The target was an ABM domain-containing protein from Alphaproteobacteria.

Target sequence: MKTRRLPPRGKKGSGLVVMKGERMITEIVEFKVKPGTADDFMKGVKASEELFKNAPGFIGLELHHQIEDPRVFVLLIQWETLAHHMEIFRNSPAFAAWRGNVGEYFAEPPRLQHSETKLRY

Starting nanobody, numbered sequentially along the chain: QLQLQESGPGLVKPSETLSLTCTVSGGSVSNGSYLWGWIRQPPGKGLEWIGHIYNGEYTFYEPSLENRVTISVDTSKNQFSLKLSSVTAADTAVYYCARETLFGIIDHRGQGTLVTVSS

Folding the sequences together gives this model.
């Protein structure tokens, strides 16, 4: 059986050693939900707890409900690497199940970005 | 306005490599909000997803084609490409390049280009 571990993908011998922990990333997703579906969306996120907790490279998840517009949510997910999110999770059965739990509530396509922490005070 | 345009040879001999390029205009292949991919439609059949690439680096391919497919990005030309090796008549199809959202929806595709595998 082939291992699903992420192989090294970076350029070797570049003079910059990239450590796995140095490439920890935050997935940032803004959802705008259909009117009247905020509670159902939150239930869908909660129902997905084990999908994320069992995902390789998952570190933690926070769901934020926007104060200014109560139809807007921001999901923050920490991953060990970008590849854990975009290569492994994104292409797994868990991703399909996650989309199935929440996708019907989107009023528009979610806006998704990735960031690295550069400063912490 | 985003446009996707396929280019490449329309005729490929059996056992050779099918090679197509998609030129993107009105957008960037480096846009981290999208994946860039290929689909095809064999004569008289439905659309078949081939695979995609994210961030010029992370690929995923249809399992039945995985051993024969390479998708890559050339950011300097704002293009991405498909190589499909060891082709047979079963690979004759109209090939489309496509933009895919991070939640798995194809929201744009090219006009398509017919590739015939024949002696």
């Amino acid at each position: 059986m082939k291992t699903r571990r992420l192989p090294p993908r970076g350029k070797k011998g570049s003079g910059l050693v990239v450590m796995k922990g140095e490439r920890m990333i935050t997935e940032i997703v803004e959802f705008k939900v259909k009117p009247g579906t905020a509670d159902d969306f939150m239930k869908g996120v909660k129902a997905s707890e084990e999908l994320f907790k069992n995902a390789p490279g998952f570190i933690g998840l926070e769901l934020h409900h926007q104060i200014e517009d109560p139809r807007v949510f921001v999901l923050l997910i920490q991953w060990e690497t970008l590849a854990h999110h975009m290569e492994i999770f994104r292409n797994s059965p868990a991703f399909a199940a996650w989309r199935g739990n929440v996708g019907e509530y989107f009023a528009e396509p979610p806006r998704l970005q990735h960031s690295e922490t550069k400063l912490r005070y | 306005q985003l446009q996707l345009q396929e280019s490449g040879p329309g005729l490929v001999k059996p056992s050779e490599t099918l090679s197509l390029t998609c030129t993107v205009s009105g957008g960037s292949v480096s846009n981290g909000s999208y994946l860039w991919g290929w689909i095809r439609q064999p004569p008289g059949k439905g659309l078949e997803w081939i695979g995609h690439i994210y961030n010029g680096e992370y690929t995923f391919y249809e399992p039945s084609l995985e051993n024969r497919v390479t998708i890559s990005v050339d950011t300097s030309k704002n293009q991405f490409s498909l190589k499909l090796s060891s082709v047979t008549a079963a690979d004759t199809a109209v090939y489309y390049c496509a933009r895919e959202t991070l939640f798995g929806i194809i929201d744009h595709r090219g006009q398509g280009t017919l590739v015939t595998v024949s002696s």

None of these binders was made or tested; all structures and effects on binding are predictions.

The first design, N55D+E100D+F103I, was disfavored by the calculation. In the starting nanobody, E100 formed a salt bridge with target R90, F103 nestled among target F31, W98, R99, F106 and P110, and N55 only grazed the target. The variant could not be placed reliably, but shortening the acid and removing the ring may have undermined both CDR3 contacts.

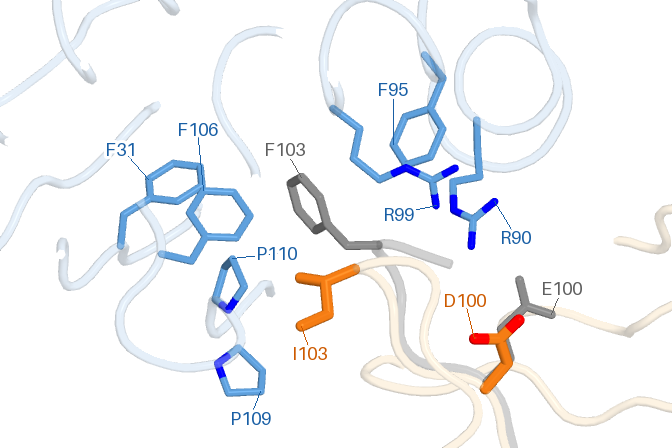
F103I and E100D overlaid on the earlier pose near target F31, R90 and F106, with old side chains gray, new ones orange and target residues blue. In every panel, a dashed line is a polar contact in that particular model; only those that persist from model to model count as bonds in the text.

With Y58N+F60Y+L102W, the modelled interface deteriorated sharply. Binder Y58 had rested against target L82, A83 and E87, F60 against target N91, and L102 against target M86 and L112. No dependable pose emerged; lost packing at 58 and crowding at 102 were both plausible causes.

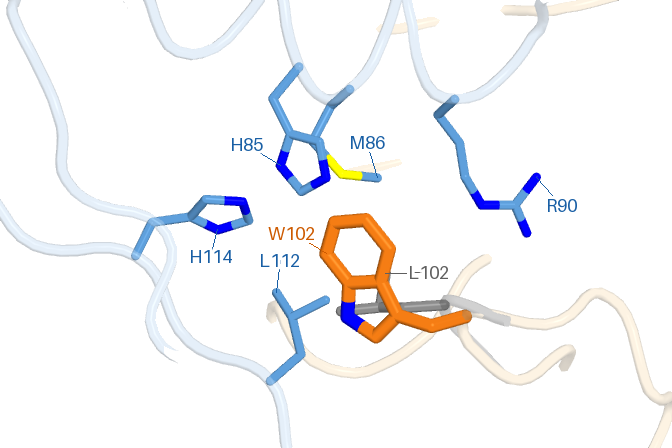
L102W overlaid on the earlier pose near target M86, R90 and L112.

H52R, in CDR2, was disfavored. The histidine had lightly touched target R90 and N91. Placing another arginine near R90 could cause repulsion, although there was no trustworthy pose to confirm this.

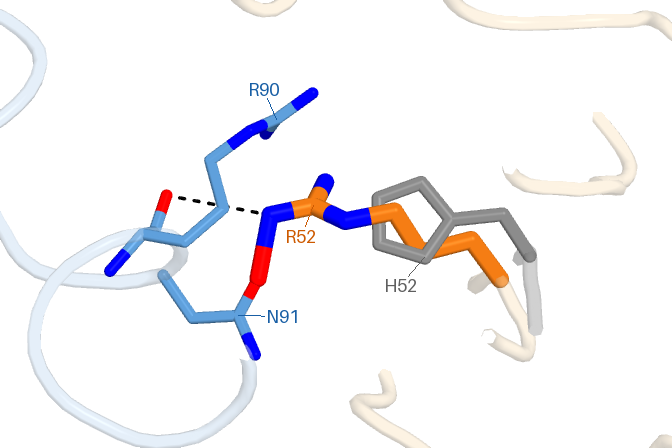
H52R beside target R90 and N91.

F60Y left the modelled interface essentially unchanged. Both rings lay against target N91, so the added hydroxyl apparently offered little.

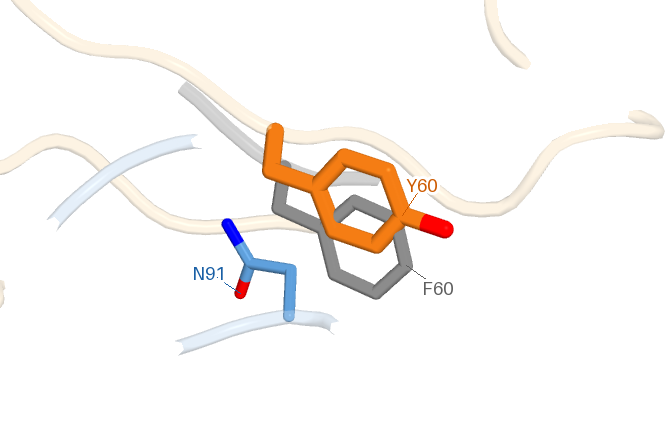
F60Y beside target N91.

F60N also made little difference to the calculation. Asparagine kept the contact with target N91 and added a hydrogen bond to it, perhaps only repaying the cost of taking polar groups out of water.

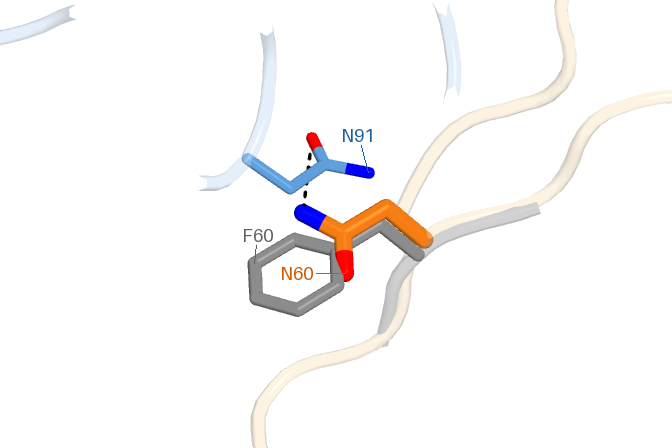
F60N beside target N91.

Y54L+T101E+G104Q caused the modelled interface to deteriorate. Binder Y54 had leaned on target M86, T101 had made a backbone hydrogen bond to target R90, and G104 had skimmed target R90 and R99. The new binding geometry was uncertain, so the lost ring, the added charge and the replacement of a flexible glycine all remained possible causes.

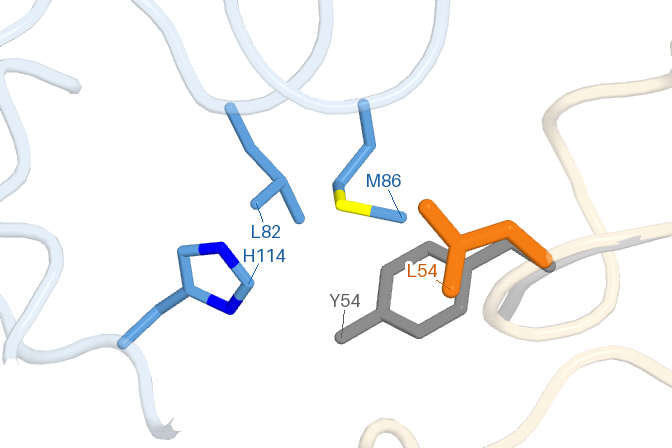
Y54L overlaid on the earlier pose near target L82, M86 and H114.

In CDR1, N31S+S33R+L35A was disfavored by the calculation. Binder N31 had no stable contact, S33 only brushed target L112, and L35 just reached target M86 and R90. These faint contacts did not explain the result, and the variant had no reliable pose. The starting nanobody remained the best design so far.

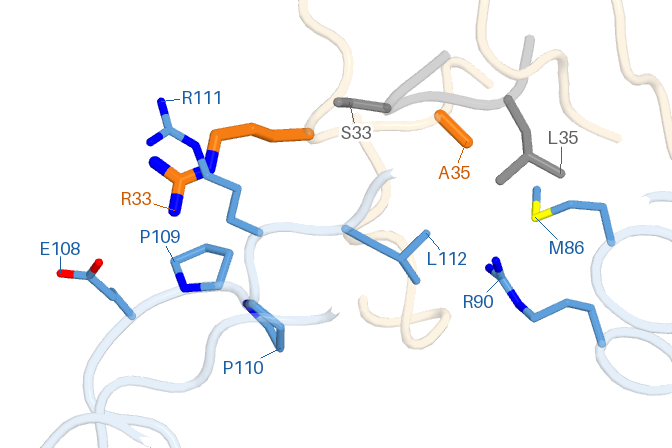
S33R and L35A near target M86, R90, R111 and L112.

F60G was favored and became the best design so far. Glycine scarcely reached target N91, but the neighboring binder residue T59 gained a backbone hydrogen bond to it. Having no side chain may have let this stretch of CDR2 settle against the target helix in a way that phenylalanine, tyrosine and asparagine did not.

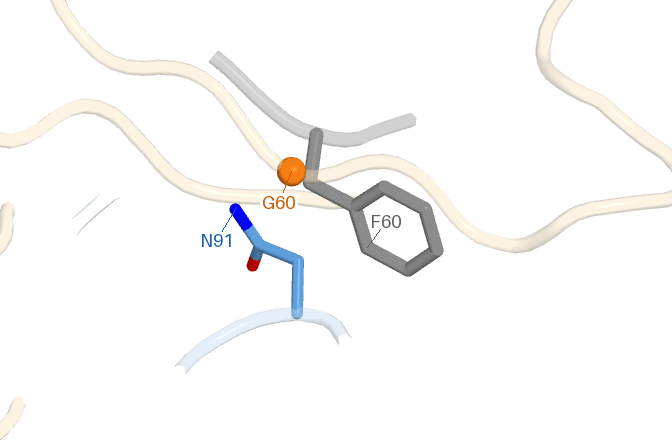
F60G beside target N91.

When L35M+G56A+L102D was added to that design, the modelled interface improved, and all three substitutions were carried forward. Methionine at 35 lay against target M86 and R90, as leucine had in the F60G design, while position 56 still made no lasting contact. Aspartate at 102 stayed against target L112 and exchanged a backbone hydrogen bond to target R90 for a salt bridge, though it also came near the like charge of target E27. Elsewhere, binder S33 gained a hydrogen bond to the backbone of target L112, Y54 gained one to target H114, and T101 met target P109. Binder H52 lost a hydrogen bond to target N91, and E100 lost its salt bridge with R90. With so many contacts traded, no single substitution could be credited.

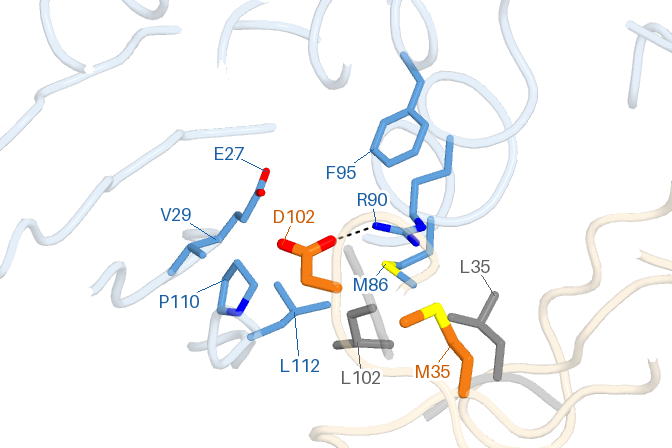
L102D and L35M near target E27, M86, R90 and L112.

F103W, made alone on this new background, was strongly disfavored. Phenylalanine had occupied a largely hydrophobic pocket formed by target F31, W98, R99, V102, F106 and P110, with a backbone hydrogen bond to R99. The variant found no convincing placement, suggesting that the loop, as it then stood, could not seat the larger ring.

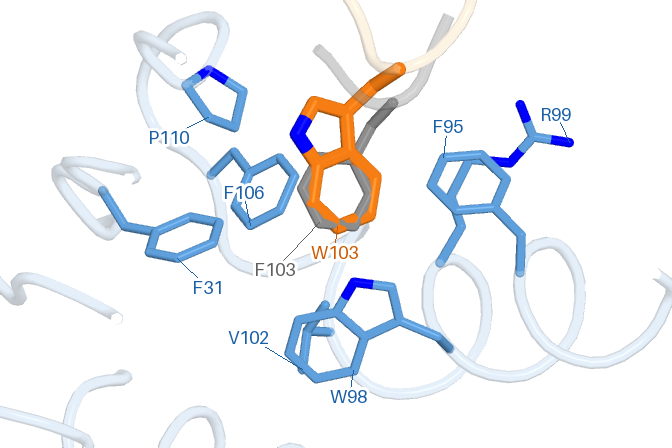
F103W among target F31, W98, R99, F106 and P110.

With D102P+F103Y+I105Y, the modelled interface deteriorated. Proline kept the contact with target L112 but replaced the salt bridge to target R90 with a backbone hydrogen bond. Tyrosine at 103 stayed in the pocket and hydrogen-bonded to target W98. At 105, isoleucine had rested on target F106 and P109, whereas tyrosine only grazed target G103, and binder M35 also lost its contact with R90. These losses may have outweighed the new hydrogen bonds.

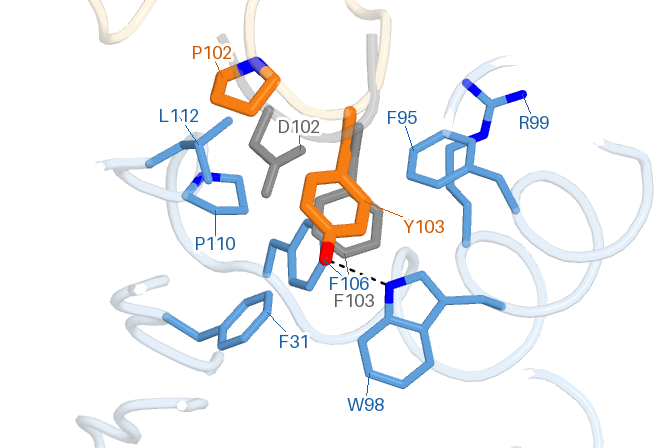
F103Y and D102P near target F31, W98, R99 and L112.

Y58I+G60A+F103Y was heavily disfavored by the calculation. It removed the ring that covered target L82, A83, M86 and E87, restored a small side chain beside target N91, and added a hydroxyl to the pocket residue. Any of these could have disturbed the fit, but the predicted pose was too uncertain to show which.

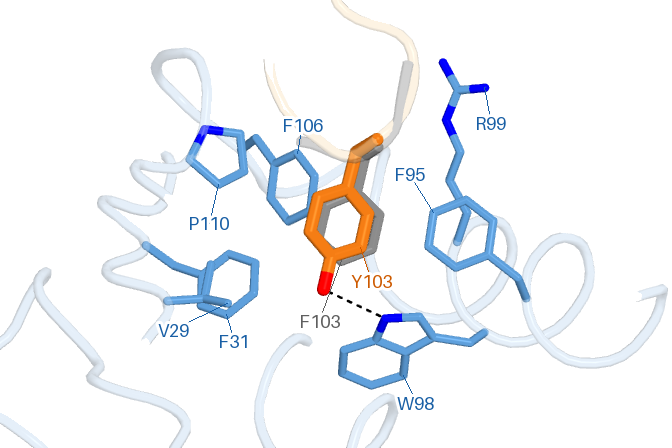
F103Y among target V29, F31, W98, R99 and F106.

After S33D+Y54H+D102G, the modelled interface deteriorated severely. All three binder positions had made polar contacts: S33 with the backbone of target L112, Y54 with target H114, and D102 with target R90. No credible pose was obtained. Glycine cannot keep that salt bridge, and it probably also gave up the packing against L112.

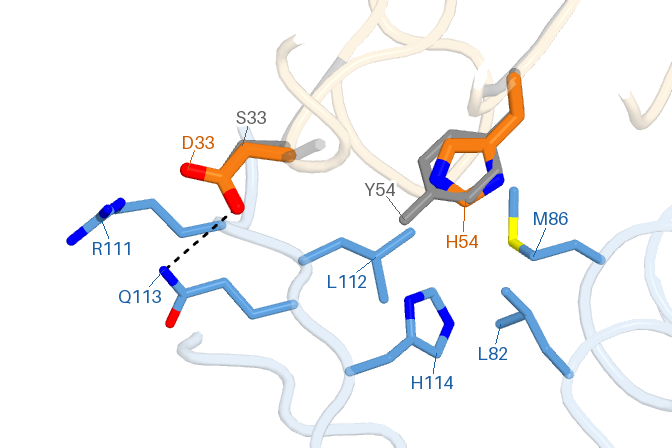
Y54H and S33D near target M86, L112 and H114.

D102L+F103W+I105Y was strongly favored and became the best design so far. Leucine, the starting residue at 102, lay against target L112 and regained its backbone hydrogen bond to target R90, giving up the salt bridge but removing the charge near target E27. Tryptophan contacted target F31, R99, F106 and P110, reached V29 in place of W98 and V102, and made backbone hydrogen bonds to both R90 and R99. Tyrosine at 105 kept the contact with target P109. The gain came even though binder S33 and Y54 lost their hydrogen bonds and Y54 parted from target H114. Since F103W alone had been strongly disfavored, its effect evidently depended on its neighbors. Leucine at 102 may have let the loop seat the larger ring, although a contribution from Y105 could not be separated out.

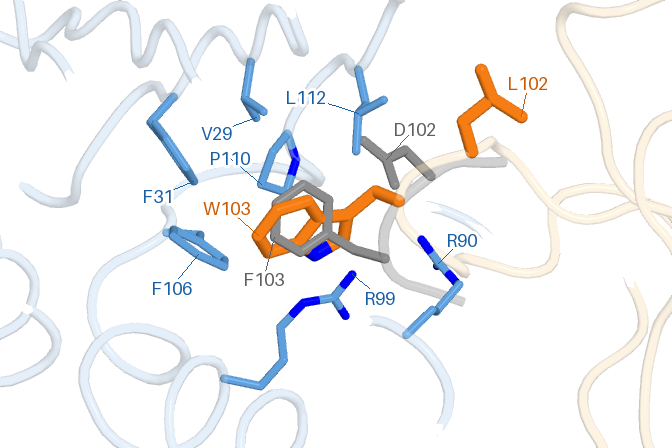
F103W and D102L, with the previous binder overlaid on the new pose, near target V29, F31, R90, R99 and L112.

Y105E was neither favored nor disfavored, and tyrosine was retained. Glutamate also lay against target P109, which suggested that this contact did not need an aromatic ring.

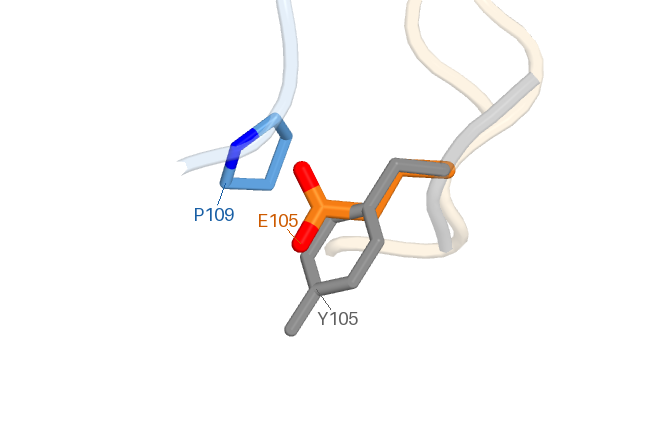
Y105E beside target P109.

Y54F+Y58V+T59Q was disfavored by the calculation. Phenylalanine at 54 preserved the contacts with target L82 and M86, and glutamine at 59 preserved the backbone hydrogen bond to target N91. Valine at 58, however, reached only target E87, leaving L82 and A83. Binder M35 also lost target M86, while W103 gained target W98. Reduced coverage of the helix was the likeliest explanation, though Y58V was not tried alone.

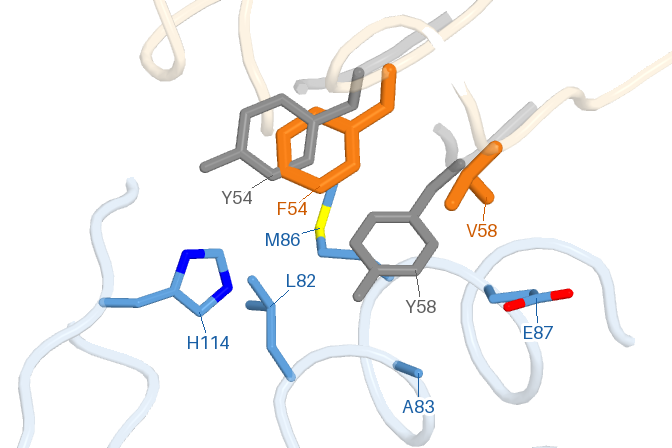
Y58V and Y54F near target L82, A83, M86 and E87.

The best design overall carried L35M+G56A+F60G+F103W+I105Y. The calculation favored it by a wide margin over the starting nanobody, and its interface was predicted with confidence.

Final sequence: QLQLQESGPGLVKPSETLSLTCTVSGGSVSNGSYMWGWIRQPPGKGLEWIGHIYNAEYTGYEPSLENRVTISVDTSKNQFSLKLSSVTAADTAVYYCARETLWGYIDHRGQGTLVTVSS

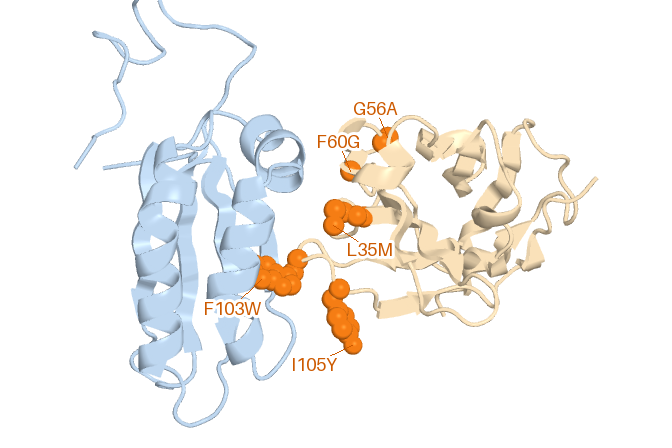
The whole final complex, with the target pale blue, the binder pale orange and side chains that differ from the start shown as orange spheres.

Against this target, the predictions favored an aromatic anchor at binder position 103, in the pocket lined by target V29, F31, R99, F106 and P110. Tryptophan did best when paired with leucine at 102, which touched target L112, and together they made backbone hydrogen bonds to target R90 and R99. A second patch covered the target helix from L82 to R90, using the rings of binder Y54 and Y58 and the flexible, nonpolar M35. Glycine was preferred at 60, apparently because it allowed the backbone hydrogen bond between binder T59 and target N91, while position 105 accepted either tyrosine or glutamate.

The predictions argued against arginine at 52 and against tryptophan at 103 in a loop that kept D102 and I105. Designs with a smaller, nonaromatic residue at 54, 58 or 103, or with tryptophan, proline or glycine at 102, were also disfavored, although each carried other substitutions. An extra hydrogen bond or salt bridge was no guarantee of a predicted gain; the preferred design relied on close packing and backbone hydrogen bonds.